Designing a nanobody against a RelE/ParE family toxin

The site poses a problem of mixed chemistry: its largely helical surface sets leucine, valine and isoleucine beside glutamate, lysine and arginine. A binder must cover the nonpolar side chains while leaving the charges either water or a partner. The target is a type II toxin-antitoxin system RelE/ParE family toxin from Planctomycetia, possibly one domain of it.

Target sequence: MKYEVVLSLEAVEDVLRITITSQAKAEVVKAAKQIQEALCDDPAGAGEHLSEGLYFIDREPLRGFYTIDKDEMTVEIVQVKLV

Starting nanobody: QVQLQESGGGLVQPGGSLRLSCAASGDGFDLYTMGWYRQAPGHQRELVAVKANGGSGFYTESVKGRFTISRDNARKMVYLQMNSLKPEDTAVYYCNAFLLGLLSIDGDGDDYWGQGTQVTVSS

The predicted pose of the binder on its target:
Amino acid sequence: MKYEVVLSLEAVEDVLRITITSQAKAEVVKAAKQIQEALCDDPAGAGEHLSEGLYFIDREPLRGFYTIDKDEMTVEIVQVKLV
Amino acid sequence: QVQLQESGGGLVQPGGSLRLSCAASGDGFDLYTMGWYRQAPGHQRELVAVKANGGSGFYTESVKGRFTISRDNARKMVYLQMNSLKPEDTAVYYCNAFLLGLLSIDGDGDDYWGQGTQVTVSS
């Protein structure tokens, strides 16, 4: 059973801002896709818990912050940063 | 799937302006992030401007302040307003649509590209 992974508008804009300013744009886009793929199967196991239902996962050069809704089988990536 | 068609390219003098248009057809336009890339002869294709639906425009440093990306969701159009054009802006410009962070029913998350429109900035 797989989770649907979505990005908030803020997270989408984070990725776009990082991509367009990066010297390694392909690596940024690849990392964003890898994060989404990693969260489809076992989002609680794939990343690390921070607090109050917030998790993070690293795929160099990105860190994605996300929440899990087990009832809807959805993951929402709410912020993305460089690591 | 989305199909894209660019128009509005041409020959312009340095300092001039052009407005590129990209007509999108197909389903799901509102879900896509839209972008403009360019490719000059002998160079790799580079991202110029990008905008998510409802979001801000982001620009590569060499065009910031001179280029503006916009979209009209009702007409499924994307625009690139190019002001203060320089010879270095000479390239084929491509409209691009990609899905970031949303799974489609068909599972298709690939990029979609137009055929390109030539912009030539020459004295």

All structures and binding outcomes here are computed predictions, not measurements. Numbering runs sequentially along each chain and follows no antibody scheme. Residues belong to the binder unless marked as the target's.

Initially, T33 in CDR1, V50 in CDR2 and F98 in CDR3 gather around target L16. F58 lies across target E13, L16, R17 and I20, framework L47 meets target I20 and K25, and L100 covers target V12 and V15. Each round mutates the parent sequence, meaning the best design so far.

1. N53F in CDR2 and L103T in CDR3 make predicted binding weaker. In the parent, N53 only grazes target L9, and L103 target V5. The variant cannot be placed reliably, so neither the added ring nor the smaller, polar threonine can be blamed.

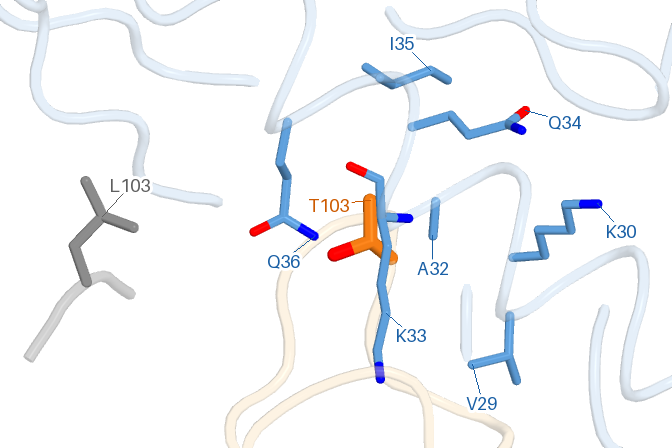
L103T overlaid on the parent pose near target V29, K33 and Q36, with the old side chain gray, the new one orange and target residues blue. Here and below, any dashes link polar atoms that lie close in one sampled model; the text counts only contacts that most of the models share.

2. Y59F in CDR2 is predicted to be deleterious. It removes a hydroxyl from a ring that only brushes target I20. No dependable pose emerges, and that slight contact does not explain the loss.

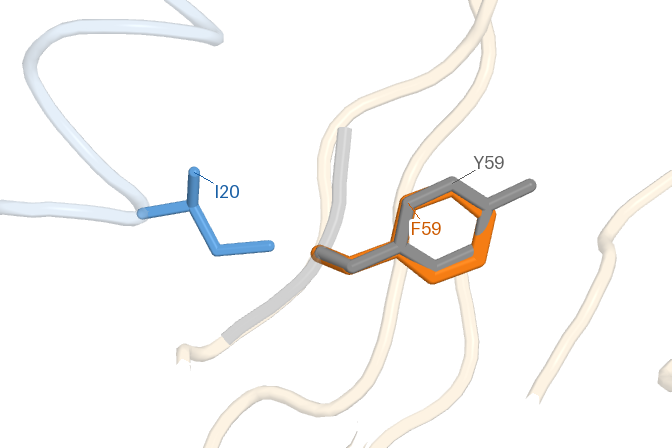
Y59F overlaid on the parent pose beside target I20.

3. With V50L in CDR2 and L100I in CDR3, the modelled interface improves greatly. The longer L50 keeps target L16 and also reaches target T19, while I100 keeps target V15 and trades target V12 for L16. In the framework, Y37 gains packing and a hydrogen bond with target K25, and L47 meets target T19, although G101 and L102 lose their hold on target L7 and V6. Fuller nonpolar packing against the helix plausibly outweighs those losses. Both mutations enter the parent sequence.

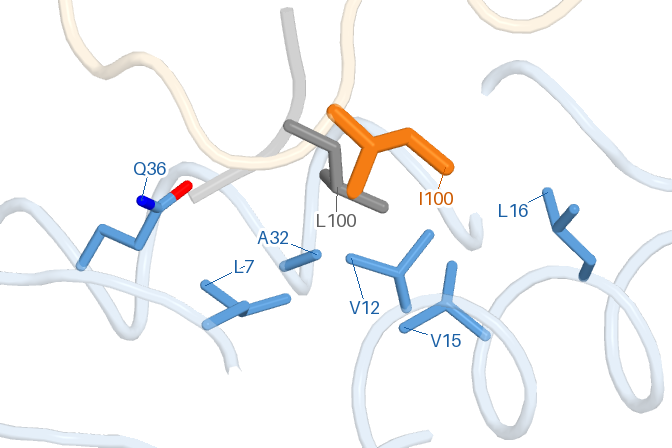
L100I among target V12, V15 and L16.

4. Predicted binding is weaker after L99S and L102A in CDR3. The leucines lightly touch target V29, K33 and Q36, whereas their smaller replacements make no lasting contact. New packing by I100 and L103 apparently fails to repay the separation of Y37 from target K25 and L47 from target T19.

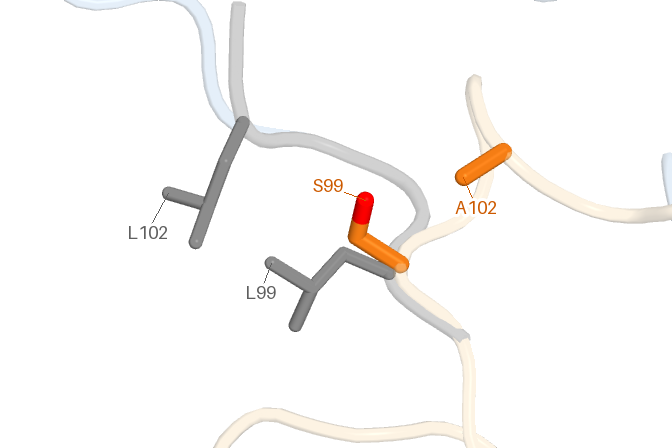
L99S and L102A, with the parent overlaid on the variant's pose.

5. S56R in CDR2 causes the modelled interface to deteriorate. Arginine keeps serine's backbone hydrogen bond to target E13 but forms no salt bridge, so its charge seems to add little here. Y37 loses target K25, and L47 shifts from target T19 to K25.

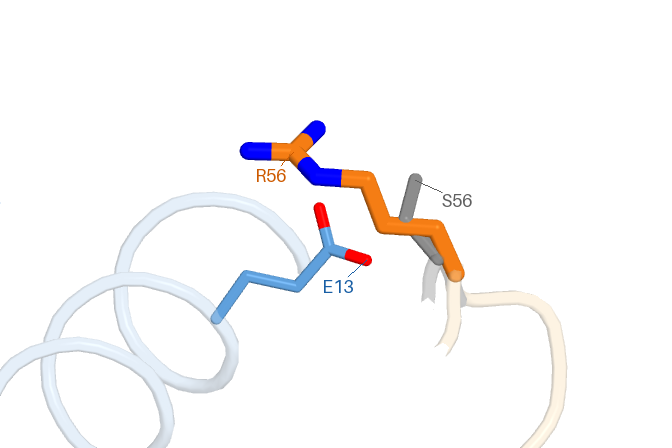
S56R beside target E13.

6. L50V and G57A in CDR2 are predicted to be strongly deleterious, leaving no trustworthy pose. Shortening L50 may forfeit its reach to target T19. G57 has no regular target contact, but alanine could restrict its backbone, so the cause remains ambiguous.

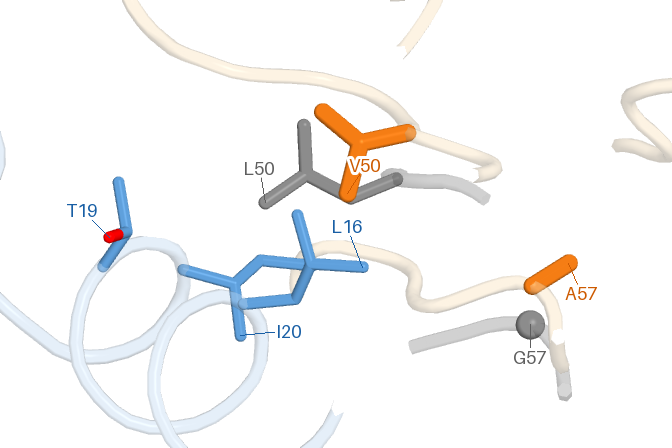
L50V and G57A with target L16, T19 and I20.

7. G101L and G109D in CDR3 give much weaker predicted binding. Position 101 exchanges a backbone hydrogen bond to target Q36 for packing against target V6, L7 and Q36, while position 109 stays unengaged. Y37 loses target K25 and L47 loses target T19, suggesting that local gains come at the expense of the wider fit.

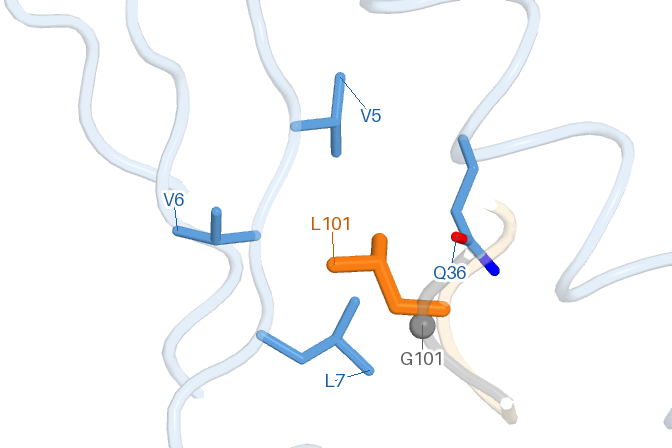
G101L near target V6, L7 and Q36.

8. The modelled interface deteriorates sharply with L50V and L102A. Valine retains target L16 but misses target T19, and position 102 trades one glancing contact for another. Hydrogen bonds from the L47 backbone to target Q23 and from N96 to target K25 also vanish. A second large loss involving L50V suggests that length matters there.

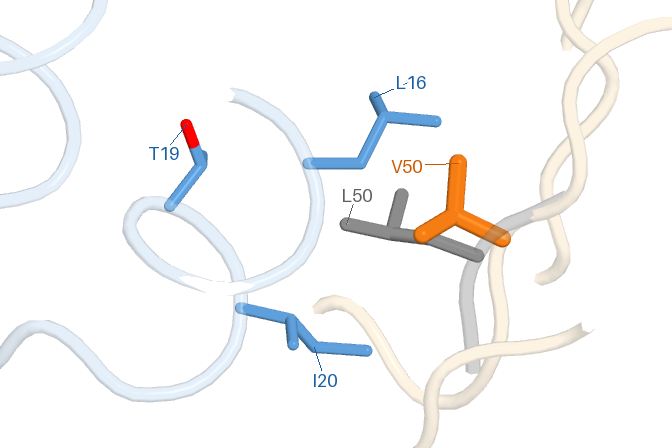
L50V facing target L16, T19 and I20.

9. Pairing G55A with S56R in CDR2 is predicted to be beneficial. Where glycine skims target E13, alanine rests against it, and R56 adds packing and a salt bridge to its backbone bond with that glutamate. Only G55A distinguishes this variant from round 5, so alanine may shape the loop in a way that lets the charges pair. Both mutations are carried forward.

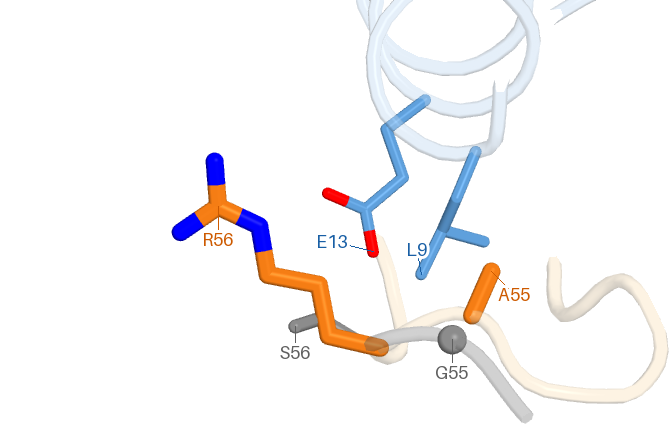
G55A and S56R near target L9 and E13.

10. A52V and R56I in CDR2 leave predicted binding much weaker and the pose uncertain. Isoleucine cannot form arginine's salt bridge to target E13, and valine may crowd the spot where A52 approaches target V12 and L16. Either could account for the loss.

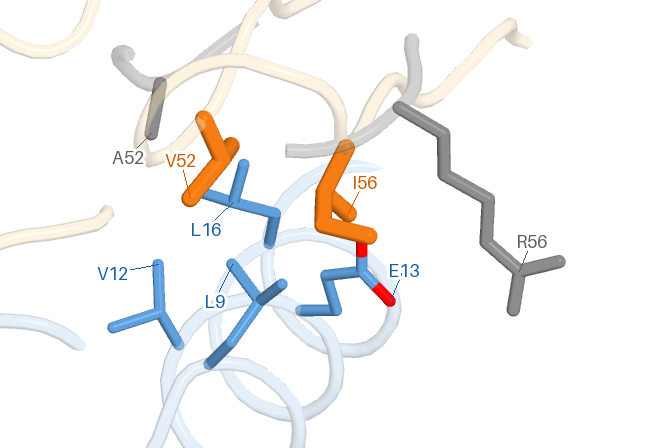
A52V and R56I overlaid on the parent pose near target V12, E13 and L16.

11. With G54Y in CDR2 and S104G in CDR3, the modelled interface deteriorates badly. G54 only grazes target L9, and S104 target K33. The variant has no reliable placement, so crowding by tyrosine and loosening by glycine remain guesses.

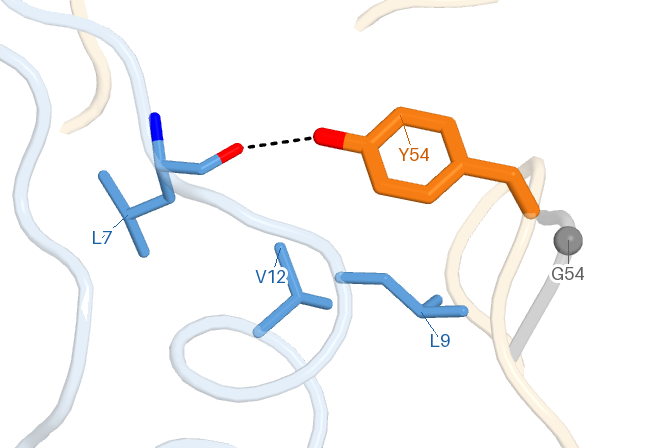
G54Y near target L7, L9 and V12.

12. F98Y in CDR3 is predicted to be highly deleterious. The parent's phenylalanine lies against target K25 and V29, but tyrosine keeps only the latter. The hydrogen bonds of N96 to target K25 and L47 to target Q23 disappear as well. The added hydroxyl probably fits poorly here and disturbs its neighbours.

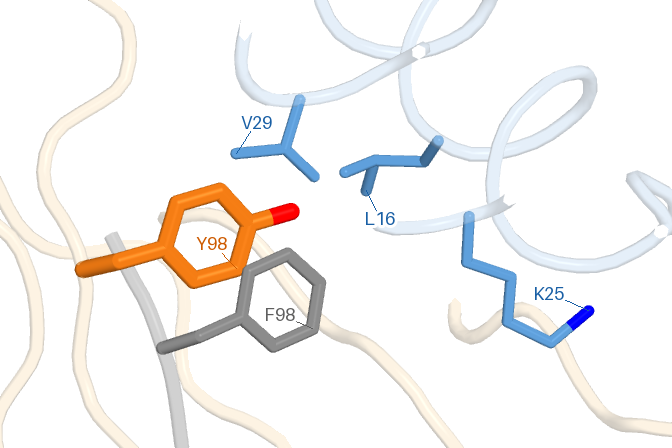
F98Y among target L16, K25 and V29.

13. Predicted binding becomes far weaker with A55Y in CDR2 and L99N in CDR3. A55 sits against target E13, where a large ring may lack room, while L99 merely brushes target V29. Without a credible pose, this explanation stays tentative.

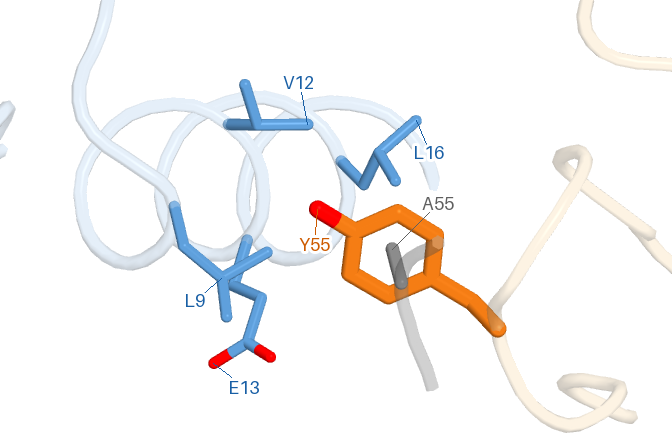
A55Y near target L9, V12, E13 and L16.

14. I100V in CDR3 is predicted to be neutral. Both branched side chains contact target V15, so isoleucine's extra carbon seems dispensable. L102 loses its packing against target Q36 and E37 at no evident cost, and the parent sequence keeps I100.

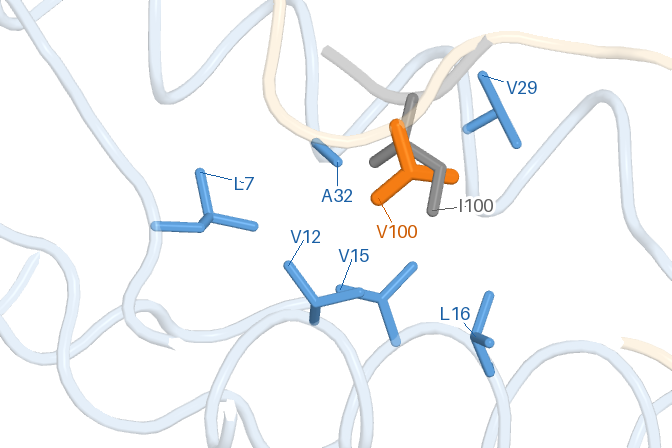
I100V near target V12, V15 and L16.

15. G101L alone makes predicted binding stronger. Like glycine, leucine lightly touches target K33 and Q36, and it also grazes target L7. The clearer gain is a backbone hydrogen bond from L99 to target K33, perhaps because replacing glycine steadies CDR3. The mutation is kept, and the contrast with round 7 suggests that its effect depends on the surrounding sequence.

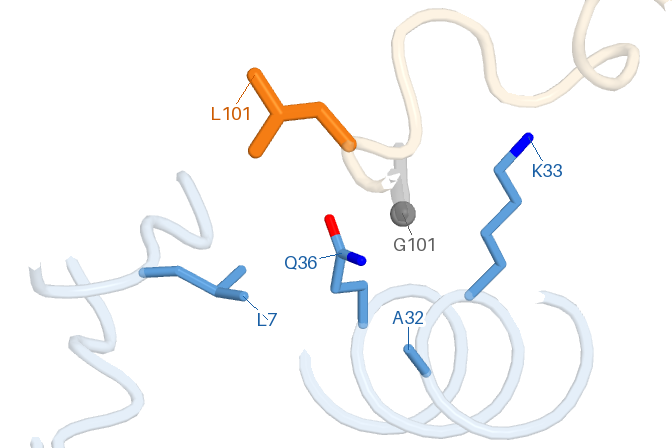
G101L near target L7, K33 and Q36.

16. L50F and F98M together are predicted to be severely deleterious, with no convincing pose. A rigid ring may be too bulky where L50 meets target L16 and T19. Equally, flexible methionine may be a poor substitute for the flat face that F98 presents to target K25 and V29.

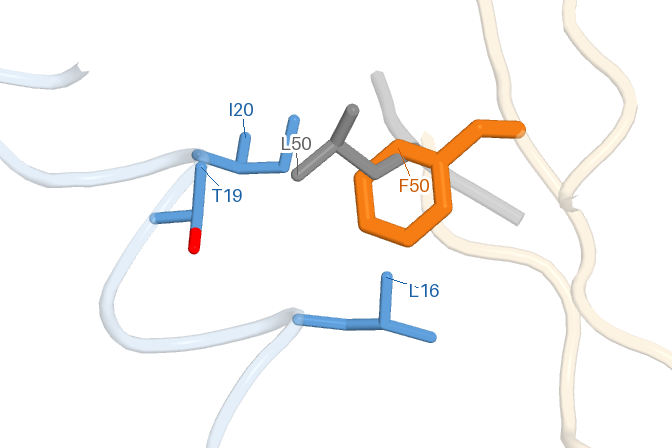
L50F beside target L16, T19 and I20.

17. The modelled interface improves with L99S and G109D in CDR3. Serine preserves the hydrogen bond to target K33, which uses the backbone and needs no leucine. D109 has no persistent contact, whereas G109 grazes that same lysine, so the contacts do not explain the gain. Both mutations, each previously part of a losing pair, join the parent sequence.

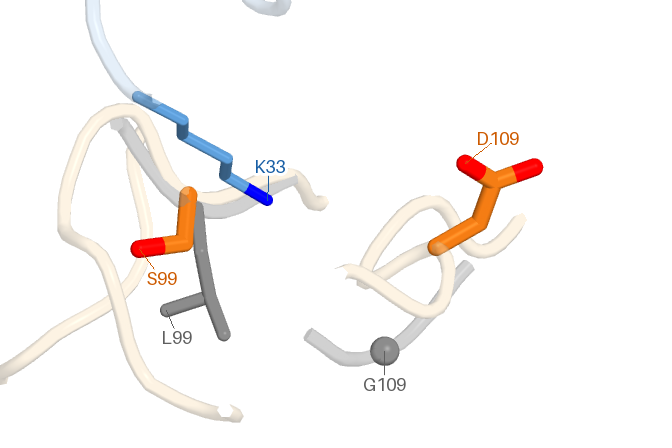
L99S and G109D with target K33.

18. D30R in CDR1 and L50V in CDR2 yield much weaker predicted binding. Position 30 is unengaged before and after, while position 50 swaps target T19 for I20. T60 loses target I20 and N96 its hydrogen bond to target K25, although D109 gains a salt bridge to target K33. Valine is again the likelier cause, though it is not tested alone.

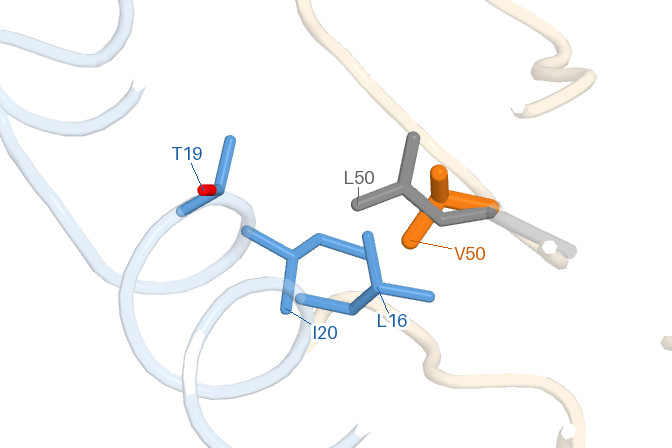
L50V alongside target L16, T19 and I20.

19. After L50R in CDR2 and D108S in CDR3, the modelled interface deteriorates greatly and the pose is unresolved. Arginine would bring a charge into leucine's place against target L16 and T19, which is probably costly. Serine also removes a negative charge that lightly contacts target K33.

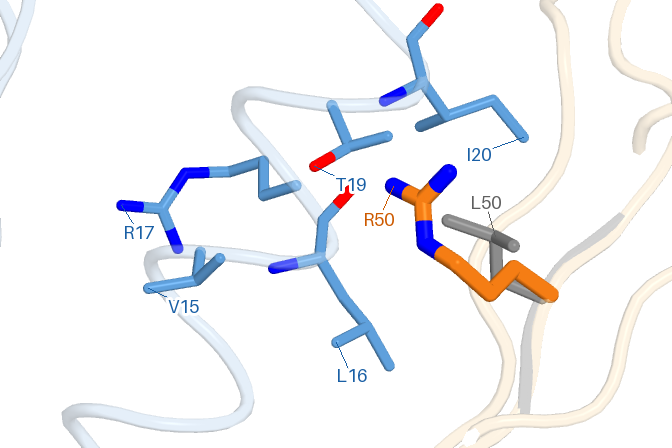
L50R overlaid on the parent pose near target L16, T19 and I20.

The best design is the parent sequence from round 17, carrying V50L, G55A, S56R, L99S, L100I, G101L and G109D. Its predicted binding is much stronger than that of the starting nanobody, and its interface is modelled with confidence.

Final sequence: QVQLQESGGGLVQPGGSLRLSCAASGDGFDLYTMGWYRQAPGHQRELVALKANGARGFYTESVKGRFTISRDNARKMVYLQMNSLKPEDTAVYYCNAFSILLLSIDGDDDDYWGQGTQVTVSS

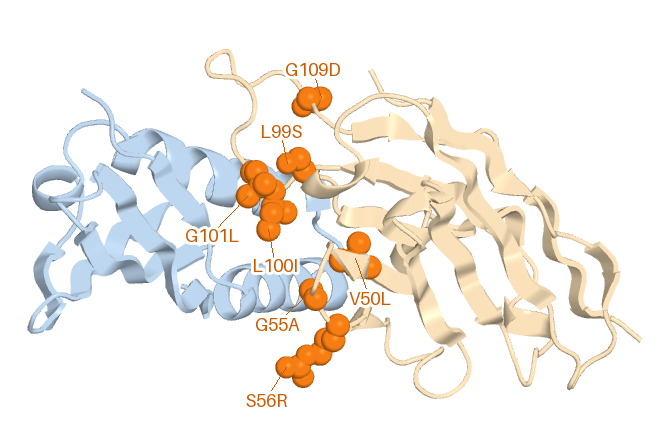
The final complex, with the target pale blue, the binder pale orange and side chains that differ from the start as orange spheres.

For this target, the predictions favor closely fitted nonpolar cover over target V12, V15, L16, T19 and I20, supplied by T33, L47, L50, F58, T60 and I100. Leucine is preferred at position 50, while position 100 accepts isoleucine or valine. Phenylalanine at 98 suits the neighbouring surface of target K25 and V29.

Around that core, the predictions favor partners for the charges. R56, accompanied by a small alanine at 55, pairs with target E13. Y37, N96 and D111 engage target K25, and D110 pairs with target K33. The CDR3 backbone hydrogen-bonds to target K33 and Q36, with S99, L101 and D109 favored in this sequence context.

The clearest thing to avoid is tyrosine at 98, and phenylalanine at 59 is also disfavored. Evidence from paired mutations argues, less directly, against valine, phenylalanine or arginine at 50, aromatic rings at 53 to 55, and isoleucine at 56.